A largely hydrophobic surface with a charged and polar rim poses a double problem: a binder must fit the nonpolar side chains without leaving nearby polar groups stripped of water and unpaired. Here that surface belonged to a bacterial DUF6998 domain-containing protein, and the binder was a 94-residue minibinder. All structures below, and every gain, loss or absence of change, were estimated by calculation rather than measured.

Target sequence: MNIEQMPFIIQELYSIVSVLEASFKGRKFTPHGHLAGSIGEVLASYYYDLELLPCSTKTHAAKTKDNKFVKIKVTQGKSIGISSKPDYLIVIKILPDGSIEEIYNGSGYLAWHNTGKTQRNGQRSISINKLNKLMEDMPINLRIPRVK

Starting design: DDAASLAAYVIELAQRALEAAGGNLSSEVVRAAKRLYRVLIRLFAAVADNEEERRSFARFMRSFMDILRRNGVIPFFADDDDDDDDDDDDDDDD

Backbone model:
């Protein structure tokens, strides 16, 4: 995969979605669900220089060159769910122009211990507000550098 | 895989946009469909490293062309011209 082209392809896709939503008011064309998660993993791989792991890999979606394992989540609402304790967690929001906003970047353990109870689907929830608050004191050595 | 999911989504967007237009194809919808086809070509160029992937994307490209044909947007060869399509042309009529 030529990862260097993917952000530009995704930005064009999101631009087309904006045109369609303006042309057909009330209809939603924005990627959601599993697809938004896949897009977020590709974008994070580009912006944070990560190697994507096989889709069958448990817990983590990617790793750094120095073998820090990273879970990537895309938020489209006010919380996210995680089902296992990651080493590192990056949470992003994909903006309407296809770029990303970083919500959380750091210890997966810290995020896991601040989740609520495990729900029936195996997920534990944590709000975006709590993630923002945890980031206020996140040490730089626990963050994955954004390189783009 | 992620690239196949994106390709399927691009095709789905084209189908949904043309269906929402209901036979009333504005130049903006036609231009959006042409832009989606170019996205699919760019995605193919970015990910097709081996024969299996190339065959998979050839099927996506044929599906996209079939959607365009069923909706009367046929066949658009790449070109250009998107500049005119949504003009307001005043047809010069007065």
């Amino acid at each position: 995969m030529n990862i260097e082209q993917m952000p530009f392809i995704i930005q064009e896709l999101y631009s087309i979605v904006s045109v369609l939503e303006a042309s057909f008011k009330g209809r939603k064309f924005t990627p959601h669900g599993h697809l938004a998660g896949s897009i977020g993993e590709v974008l994070a791989s580009y912006y944070y220089d990560l190697e994507l792991l096989p889709c069958s890999t448990k817990t983590h979606a990617a790793k750094t060159k120095d073998n820090k394992f990273v879970k990537i989540k895309v938020t489209q609402g006010k919380s996210i769910g995680i089902s296992s304790k990651p080493d590192y967690l990056i949470v992003i929001k994909i903006l309407p122009d296809g770029s990303i906003e970083e919500i959380y970047n750091g210890s997966g353990y810290l995020a896991w211990h601040n989740t609520g109870k495990t729900q029936r689907n195996g997920q534990r929830s944590i709000s975006i507000n709590k993630l923002n608050k945890l980031m206020e004191d996140m040490p730089i050595n626990l963050r994955i550098p954004r390189v783009k | 895989d992620d690239a196949a999911s994106l390709a399927a989504y691009v095709i789905e967007l084209a189908q949904r946009a043309l269906e929402a237009a209901g036979g009333n194809l504005s130049s903006e919808v036609v231009r959006a469909a042409k832009r989606l086809y170019r996205v699919l070509i760019r995605l193919f160029a970015a990910v097709a490293d081996n024969e299996e992937e190339r065959r998979s994307f050839a099927r996506f490209m044929r599906s996209f062309m079939d959607i365009l044909r069923r909706n009367g947007v046929i066949p658009f060869f790449a070109d250009d011209d998107d500049d005119d399509d949504d003009d307001d042309d005043d047809d010069d009529d007065d």

The binder initially used two helices. Helix 1 ran from target Val42 past Leu35 to the loop bearing Phe24 and Phe29, while helix 2 followed the target's N-terminal helix past Ile9, Glu12 and Ile16. Each trial was built on, and compared with, the best design so far, called the parent.

In trial 1, tryptophan in place of Arg16 and isoleucine in place of Arg35 sent computed binding sharply down. In the parent, Arg16 on helix 1 lay against target Phe29 and hydrogen-bonded to the Lys28 backbone. Arg35 on helix 2 formed a salt bridge with target Glu12, hydrogen-bonded to Ser15 and touched Ile16. The variant could not be placed reliably, so lost polar pairing was only a possible cause.

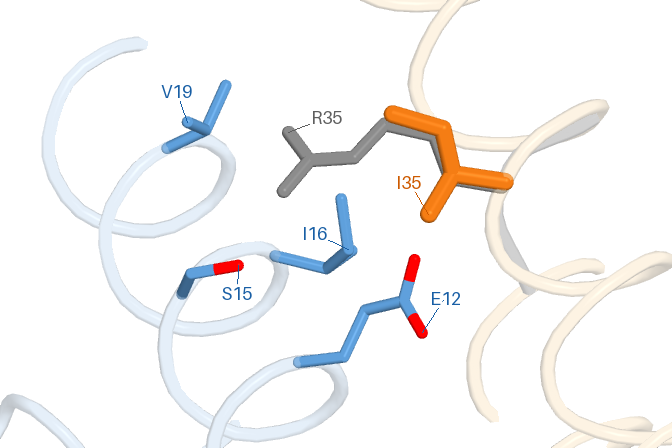
Isoleucine (orange) in place of binder Arg35 (gray), with target Glu12, Ser15 and Ile16 (blue). Dashes in these pictures mark polar contacts in a single prediction; the text goes by what most predictions agree on, which may be fewer bonds.

Trial 2 put aspartate in place of Ala3 and tyrosine in place of Leu13, and was strongly disfavored by the calculation. On helix 1, Ala3 had grazed target Met1 and Leu13 had rested against target Phe29. Tyrosine may have been too bulky, but no dependable complex emerged to show this.

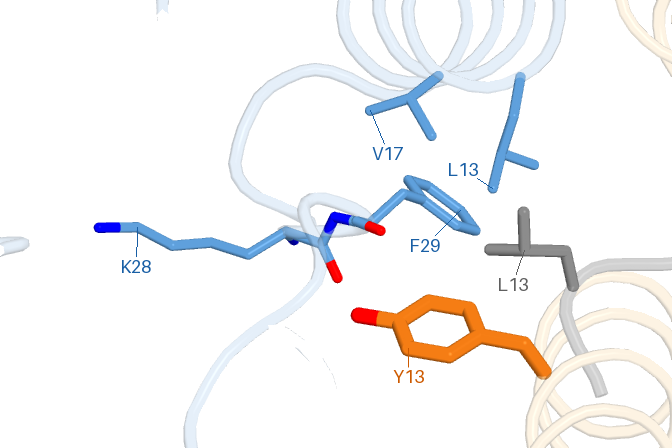
Tyrosine in place of binder Leu13, overlaid on the parent's pose, with target Leu13, Val17 and Phe29.

With methionine in place of Tyr9 and histidine in place of Arg16, computed binding went down in trial 3. Methionine kept the helix 1 tyrosine's contacts with target Leu13, Pro31 and Leu35, and histidine still met target Phe29. However, the hydrogen bonds to the target backbone at Phe29 and Lys28 disappeared, which may have outweighed new nonpolar contacts elsewhere.

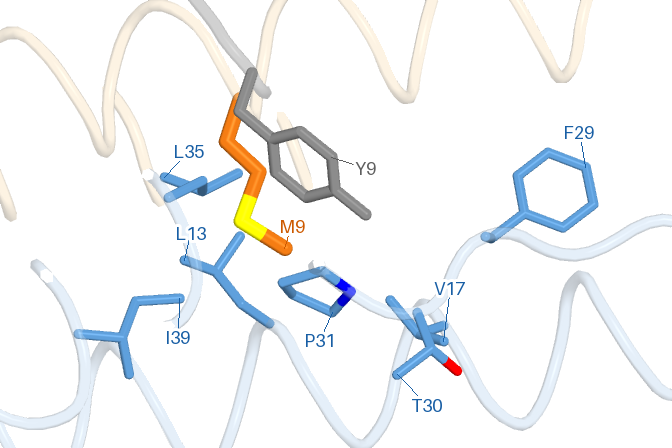
Methionine in place of binder Tyr9, with target Leu13, Phe29, Pro31 and Leu35.

Trial 4, with tryptophan in place of Arg35 and valine in place of Ala46, was disfavored by the calculation. Tryptophan lay against target Ser15 and Ile16 without arginine's polar bonds, although binder Arg42 took up the salt bridge to Glu12. Farther along helix 2, valine touched target Met1 and Met6 but lacked alanine's backbone hydrogen bond to Asn2. The added hydrophobic contact apparently did not repay these losses.

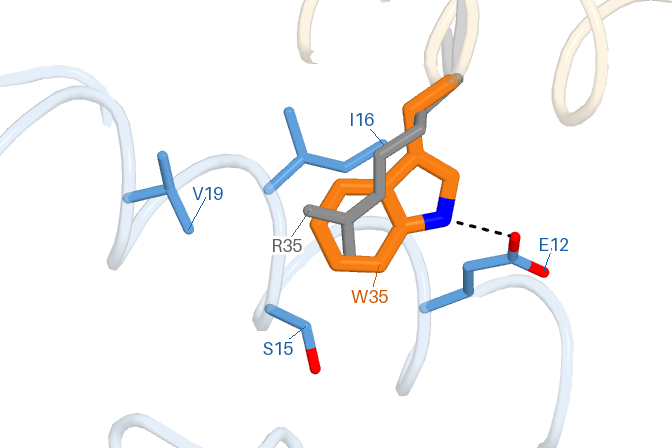
Tryptophan in place of binder Arg35, beside target Glu12, Ser15 and Ile16.

Arginine in place of Glu28 and valine in place of Leu36, both on helix 2, lowered computed binding greatly in trial 5. Position 28 still only brushed target Ser23, and valine still reached target Ile16. Binder Leu6 lost target Ile39, while binder Leu13 gained target Val17. These modest shifts did not explain so large a drop, though valine's shorter reach and lower helix propensity may have contributed.

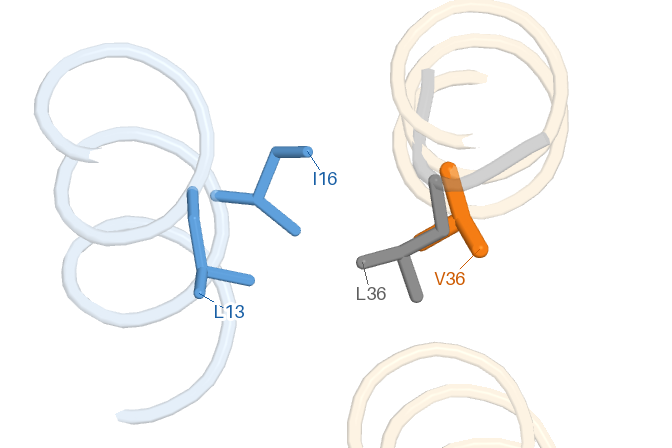
Valine in place of binder Leu36, with target Leu13 and Ile16.

Trial 6 introduced phenylalanine in place of both Glu28 and Arg35, and computed binding fell steeply. Glu28 had been peripheral, whereas Arg35 had bonded to target Glu12 and Ser15 in ways a phenyl ring cannot. The predicted complex was too uncertain to reveal what either ring did.

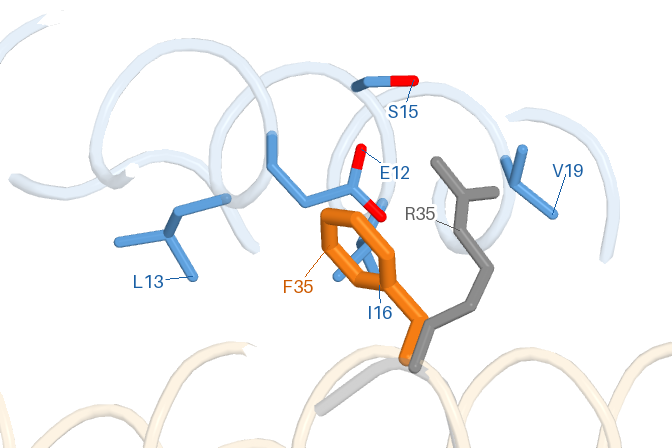
Phenylalanine in place of binder Arg35, overlaid on the parent's pose, with target Glu12, Ser15 and Ile16.

In trial 7, glutamate in place of Arg16 and lysine in place of Arg35 brought computed binding down. Glutamate lost the hydrogen bond to target Lys28 and scarcely reached Phe29. Lysine, despite its positive charge, retained only the contact with target Ile16, and Glu12 paired with binder Arg42 instead. Either loss could have contributed.

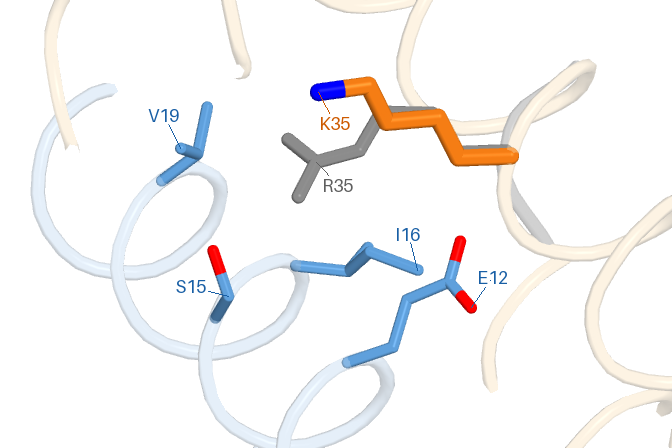
Lysine in place of binder Arg35, near target Glu12, Ser15 and Ile16.

Trial 8 combined glutamate in place of Ala32 with lysine in place of Arg35 and left computed binding about the same. On helix 2, Glu32 kept alanine's contact with target Leu20 and added Val19, which binder Glu28 also reached. Lysine again gave up the polar bonds, and binder Arg42 again paired with target Glu12. Arg35 thus seemed replaceable when other contacts compensated. The parent was retained.

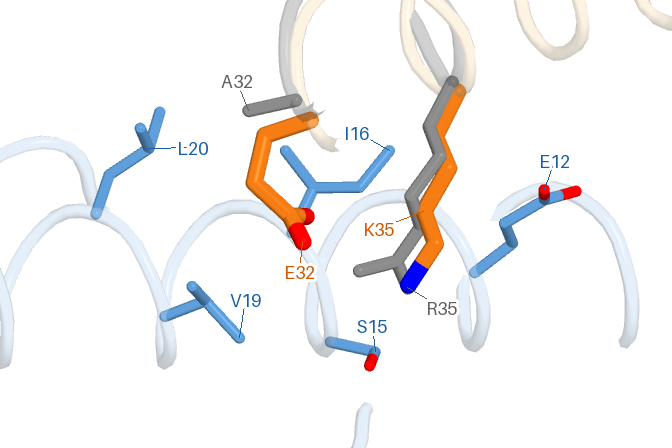
Lysine in place of binder Arg35 and glutamate in place of Ala32, with target Glu12, Ile16, Val19 and Leu20.

Glycine in place of Ala21 and valine in place of Leu36 were heavily disfavored by the calculation in trial 9. The original residues had touched target Phe24 and Ile16, respectively, and the variant had no trustworthy placement. Both edits removed nonpolar surface and could have destabilized their helices. Valine had now featured in two large drops, though never alone.

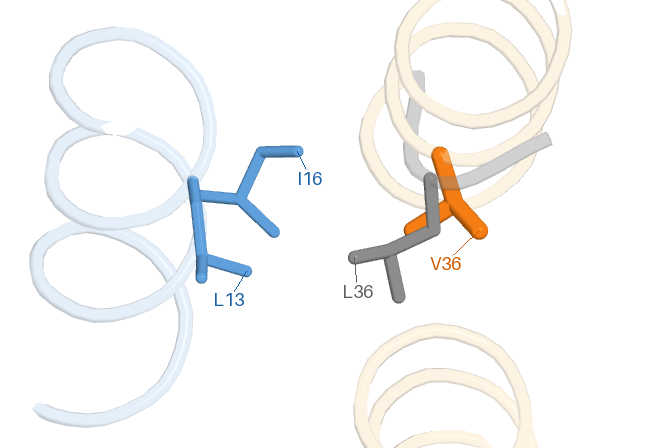
Valine in place of binder Leu36, beside target Leu13 and Ile16.

In trial 10, glutamate in place of Ser5 and leucine in place of Ala20 sent computed binding up. Serine had only skimmed target Leu35, whereas glutamate settled against it and hydrogen-bonded to His34. At the other end of helix 1, leucine kept alanine's contacts with target Phe24 and Arg27 and extended to Phe29, plausibly covering the aromatic loop more fully. The two effects could not be separated, and both edits passed into the new parent.

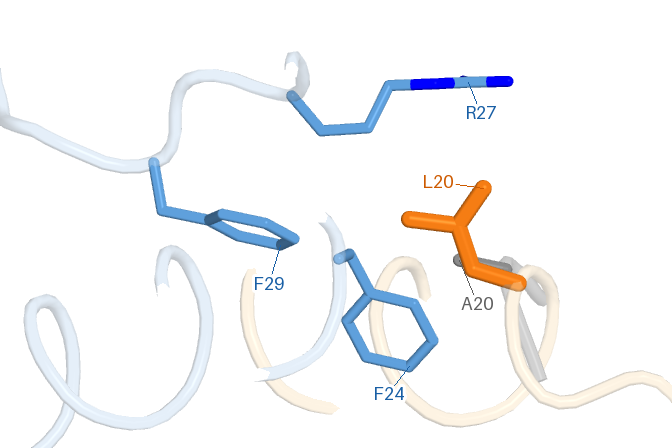
Leucine in place of binder Ala20, with target Phe24, Arg27 and Phe29.

Trial 11 put arginine in place of Glu5 and methionine in place of Ala46, and computed binding went down. Arginine exchanged target His34 and Leu35 for a hydrogen bond to Ser38. Methionine reached target Met1, Met6 and Ile9, but the backbone bond to Asn2 vanished, as did the contacts of binder Val47 and Asp49 with Met1. As in trial 4, a larger residue at position 46 may have disturbed the fit at the target's N-terminus.

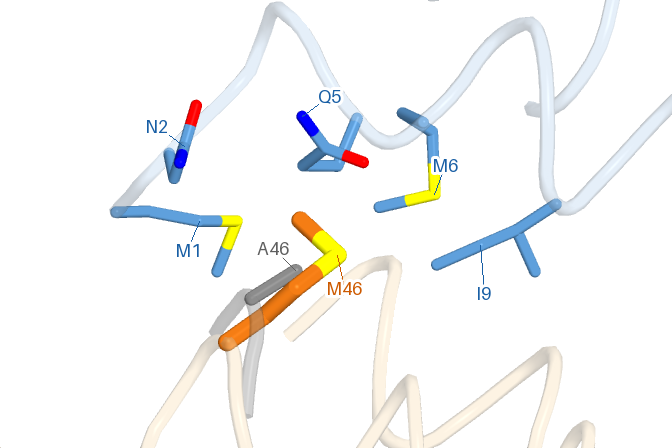
Methionine in place of binder Ala46, with target Met1, Asn2, Met6 and Ile9.

Valine in place of Arg16 and phenylalanine in place of Ala32 produced a large fall in computed binding in trial 12. Valine still met target Phe29 but could not hydrogen-bond to Lys28. Phenylalanine touched target Ile16 as well as Leu20, while binder Val29 lost target Phe24, suggesting that the ring shifted this end of helix 2.

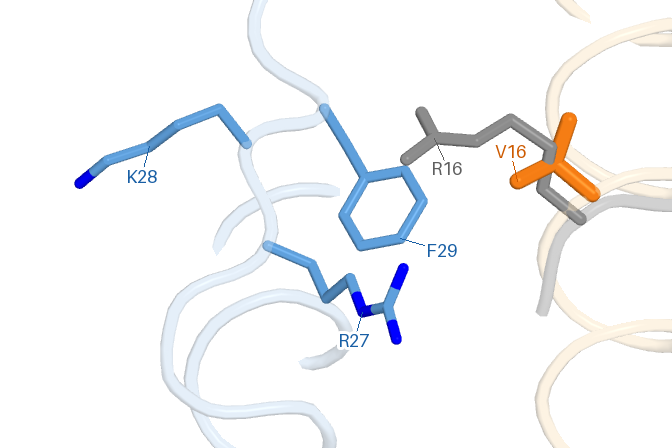
Valine in place of binder Arg16, with target Arg27, Lys28 and Phe29.

With methionine in place of Leu13 and glutamate in place of Arg16, computed binding was essentially unchanged in trial 13. Methionine kept target Phe29 and added target Leu13 and Val17. Glutamate traded the bond to target Lys28 for a salt bridge with Arg27, unseen in trial 7. Binder Tyr9 lost target Leu13 but bonded to the Thr30 backbone. Gains and losses apparently balanced, and neither edit was kept.

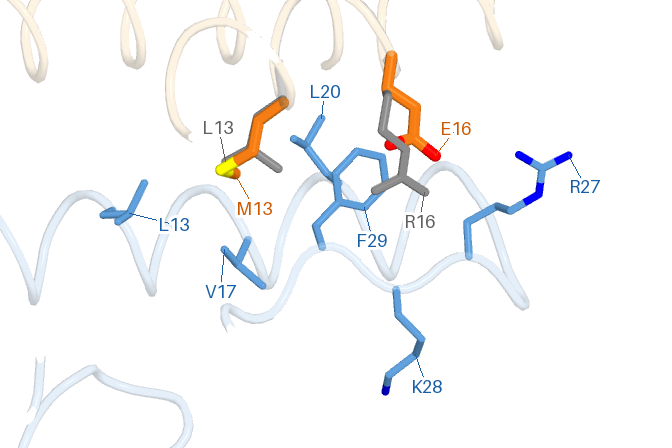
Methionine in place of binder Leu13 and glutamate in place of Arg16, with target Val17, Arg27 and Phe29.

Trial 14, with lysine in place of Arg16 and glutamine in place of Leu36, was strongly disfavored by the calculation. Lysine stayed against target Phe29 without bonding to Lys28, and binder Asp49 lost its hydrogen bond to target Met1. Glutamine still touched target Ile16, but a polar amide probably suited that hydrocarbon surface less well than leucine had.

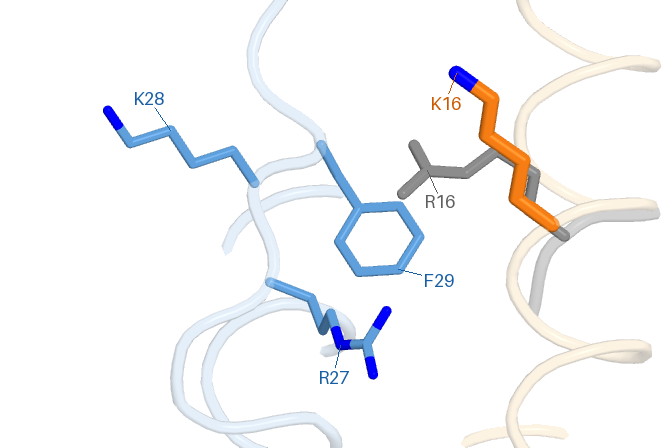
Lysine in place of binder Arg16, near target Arg27, Lys28 and Phe29.

Glycine in place of both Tyr9 and Leu13 drove computed binding far down in trial 15. The edits removed side chains that had covered target Leu13, Phe29, Pro31 and Leu35, and no reliable binding mode remained. Lost packing and a more flexible helix 1 were both plausible causes.

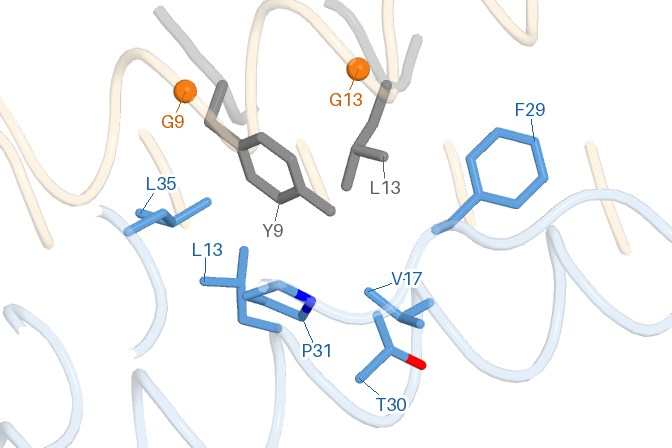
Glycine in place of binder Tyr9 and Leu13, with target Leu13, Phe29, Pro31 and Leu35.

Trial 16 put isoleucine in place of Asp2 and tryptophan in place of Tyr9, and computed binding went up. Aspartate had sat near the like charge of target Glu41, whereas isoleucine nestled among target Met1, Met6, Ser38 and Val42. Tryptophan lost tyrosine's backbone hydrogen bond but kept target Leu13, Pro31 and Leu35 and added Tyr14, Val17, Thr30 and Ile39. Binder Glu5 lost target His34 and Leu35. Broader hydrophobic burial and relief of repulsion may both have helped, and both edits were kept.

This variant was the best design overall, with computed binding above that of the start. It carried isoleucine in place of Asp2, glutamate in place of Ser5, tryptophan in place of Tyr9 and leucine in place of Ala20.

Final design: DIAAELAAWVIELAQRALELAGGNLSSEVVRAAKRLYRVLIRLFAAVADNEEERRSFARFMRSFMDILRRNGVIPFFADDDDDDDDDDDDDDDD

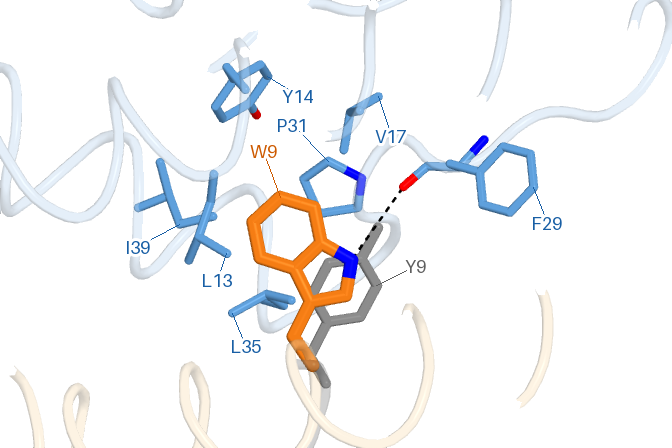
Tryptophan in place of binder Tyr9, with target Leu13, Tyr14, Val17, Pro31, Leu35 and Ile39.



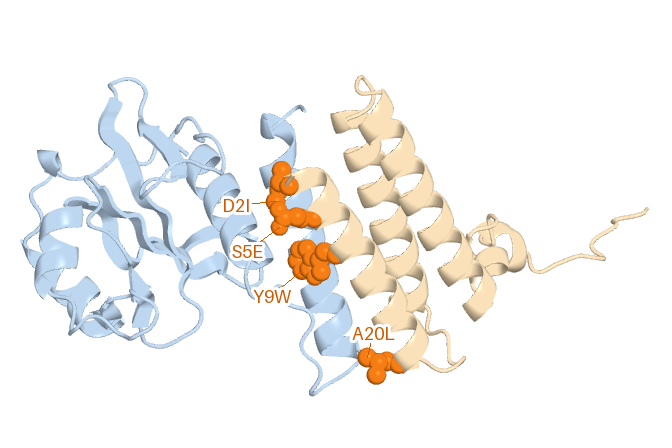
The final complex, with the target pale blue, the binder pale orange and side chains that differ from the start as orange spheres.

Because edits always came in pairs, the preferences at single positions remained inferences. On binder helix 1, the predictions favored generous hydrophobic coverage: a large aromatic at position 9 between target Leu13, Pro31 and Leu35, and aliphatic side chains at position 2 near target Val42 and at position 20 against the aromatic loop. Binder Leu6 and Leu13 completed this face. Glutamate was carried at position 5, although its partner shifted to target Ser38. On helix 2, the favored designs kept leucine at position 36 against target Ile16 and a small alanine at position 46, whose backbone bonded to target Asn2.

At the rim, the predictions favored keeping binder Arg16 for the target Lys28 backbone and Arg35 for target Glu12 and Ser15, with replacements breaking even only alongside new contacts. They disfavored designs that put glycine in helix 1, valine or glutamine at position 36, larger residues at position 46, or nonpolar side chains in place of either arginine.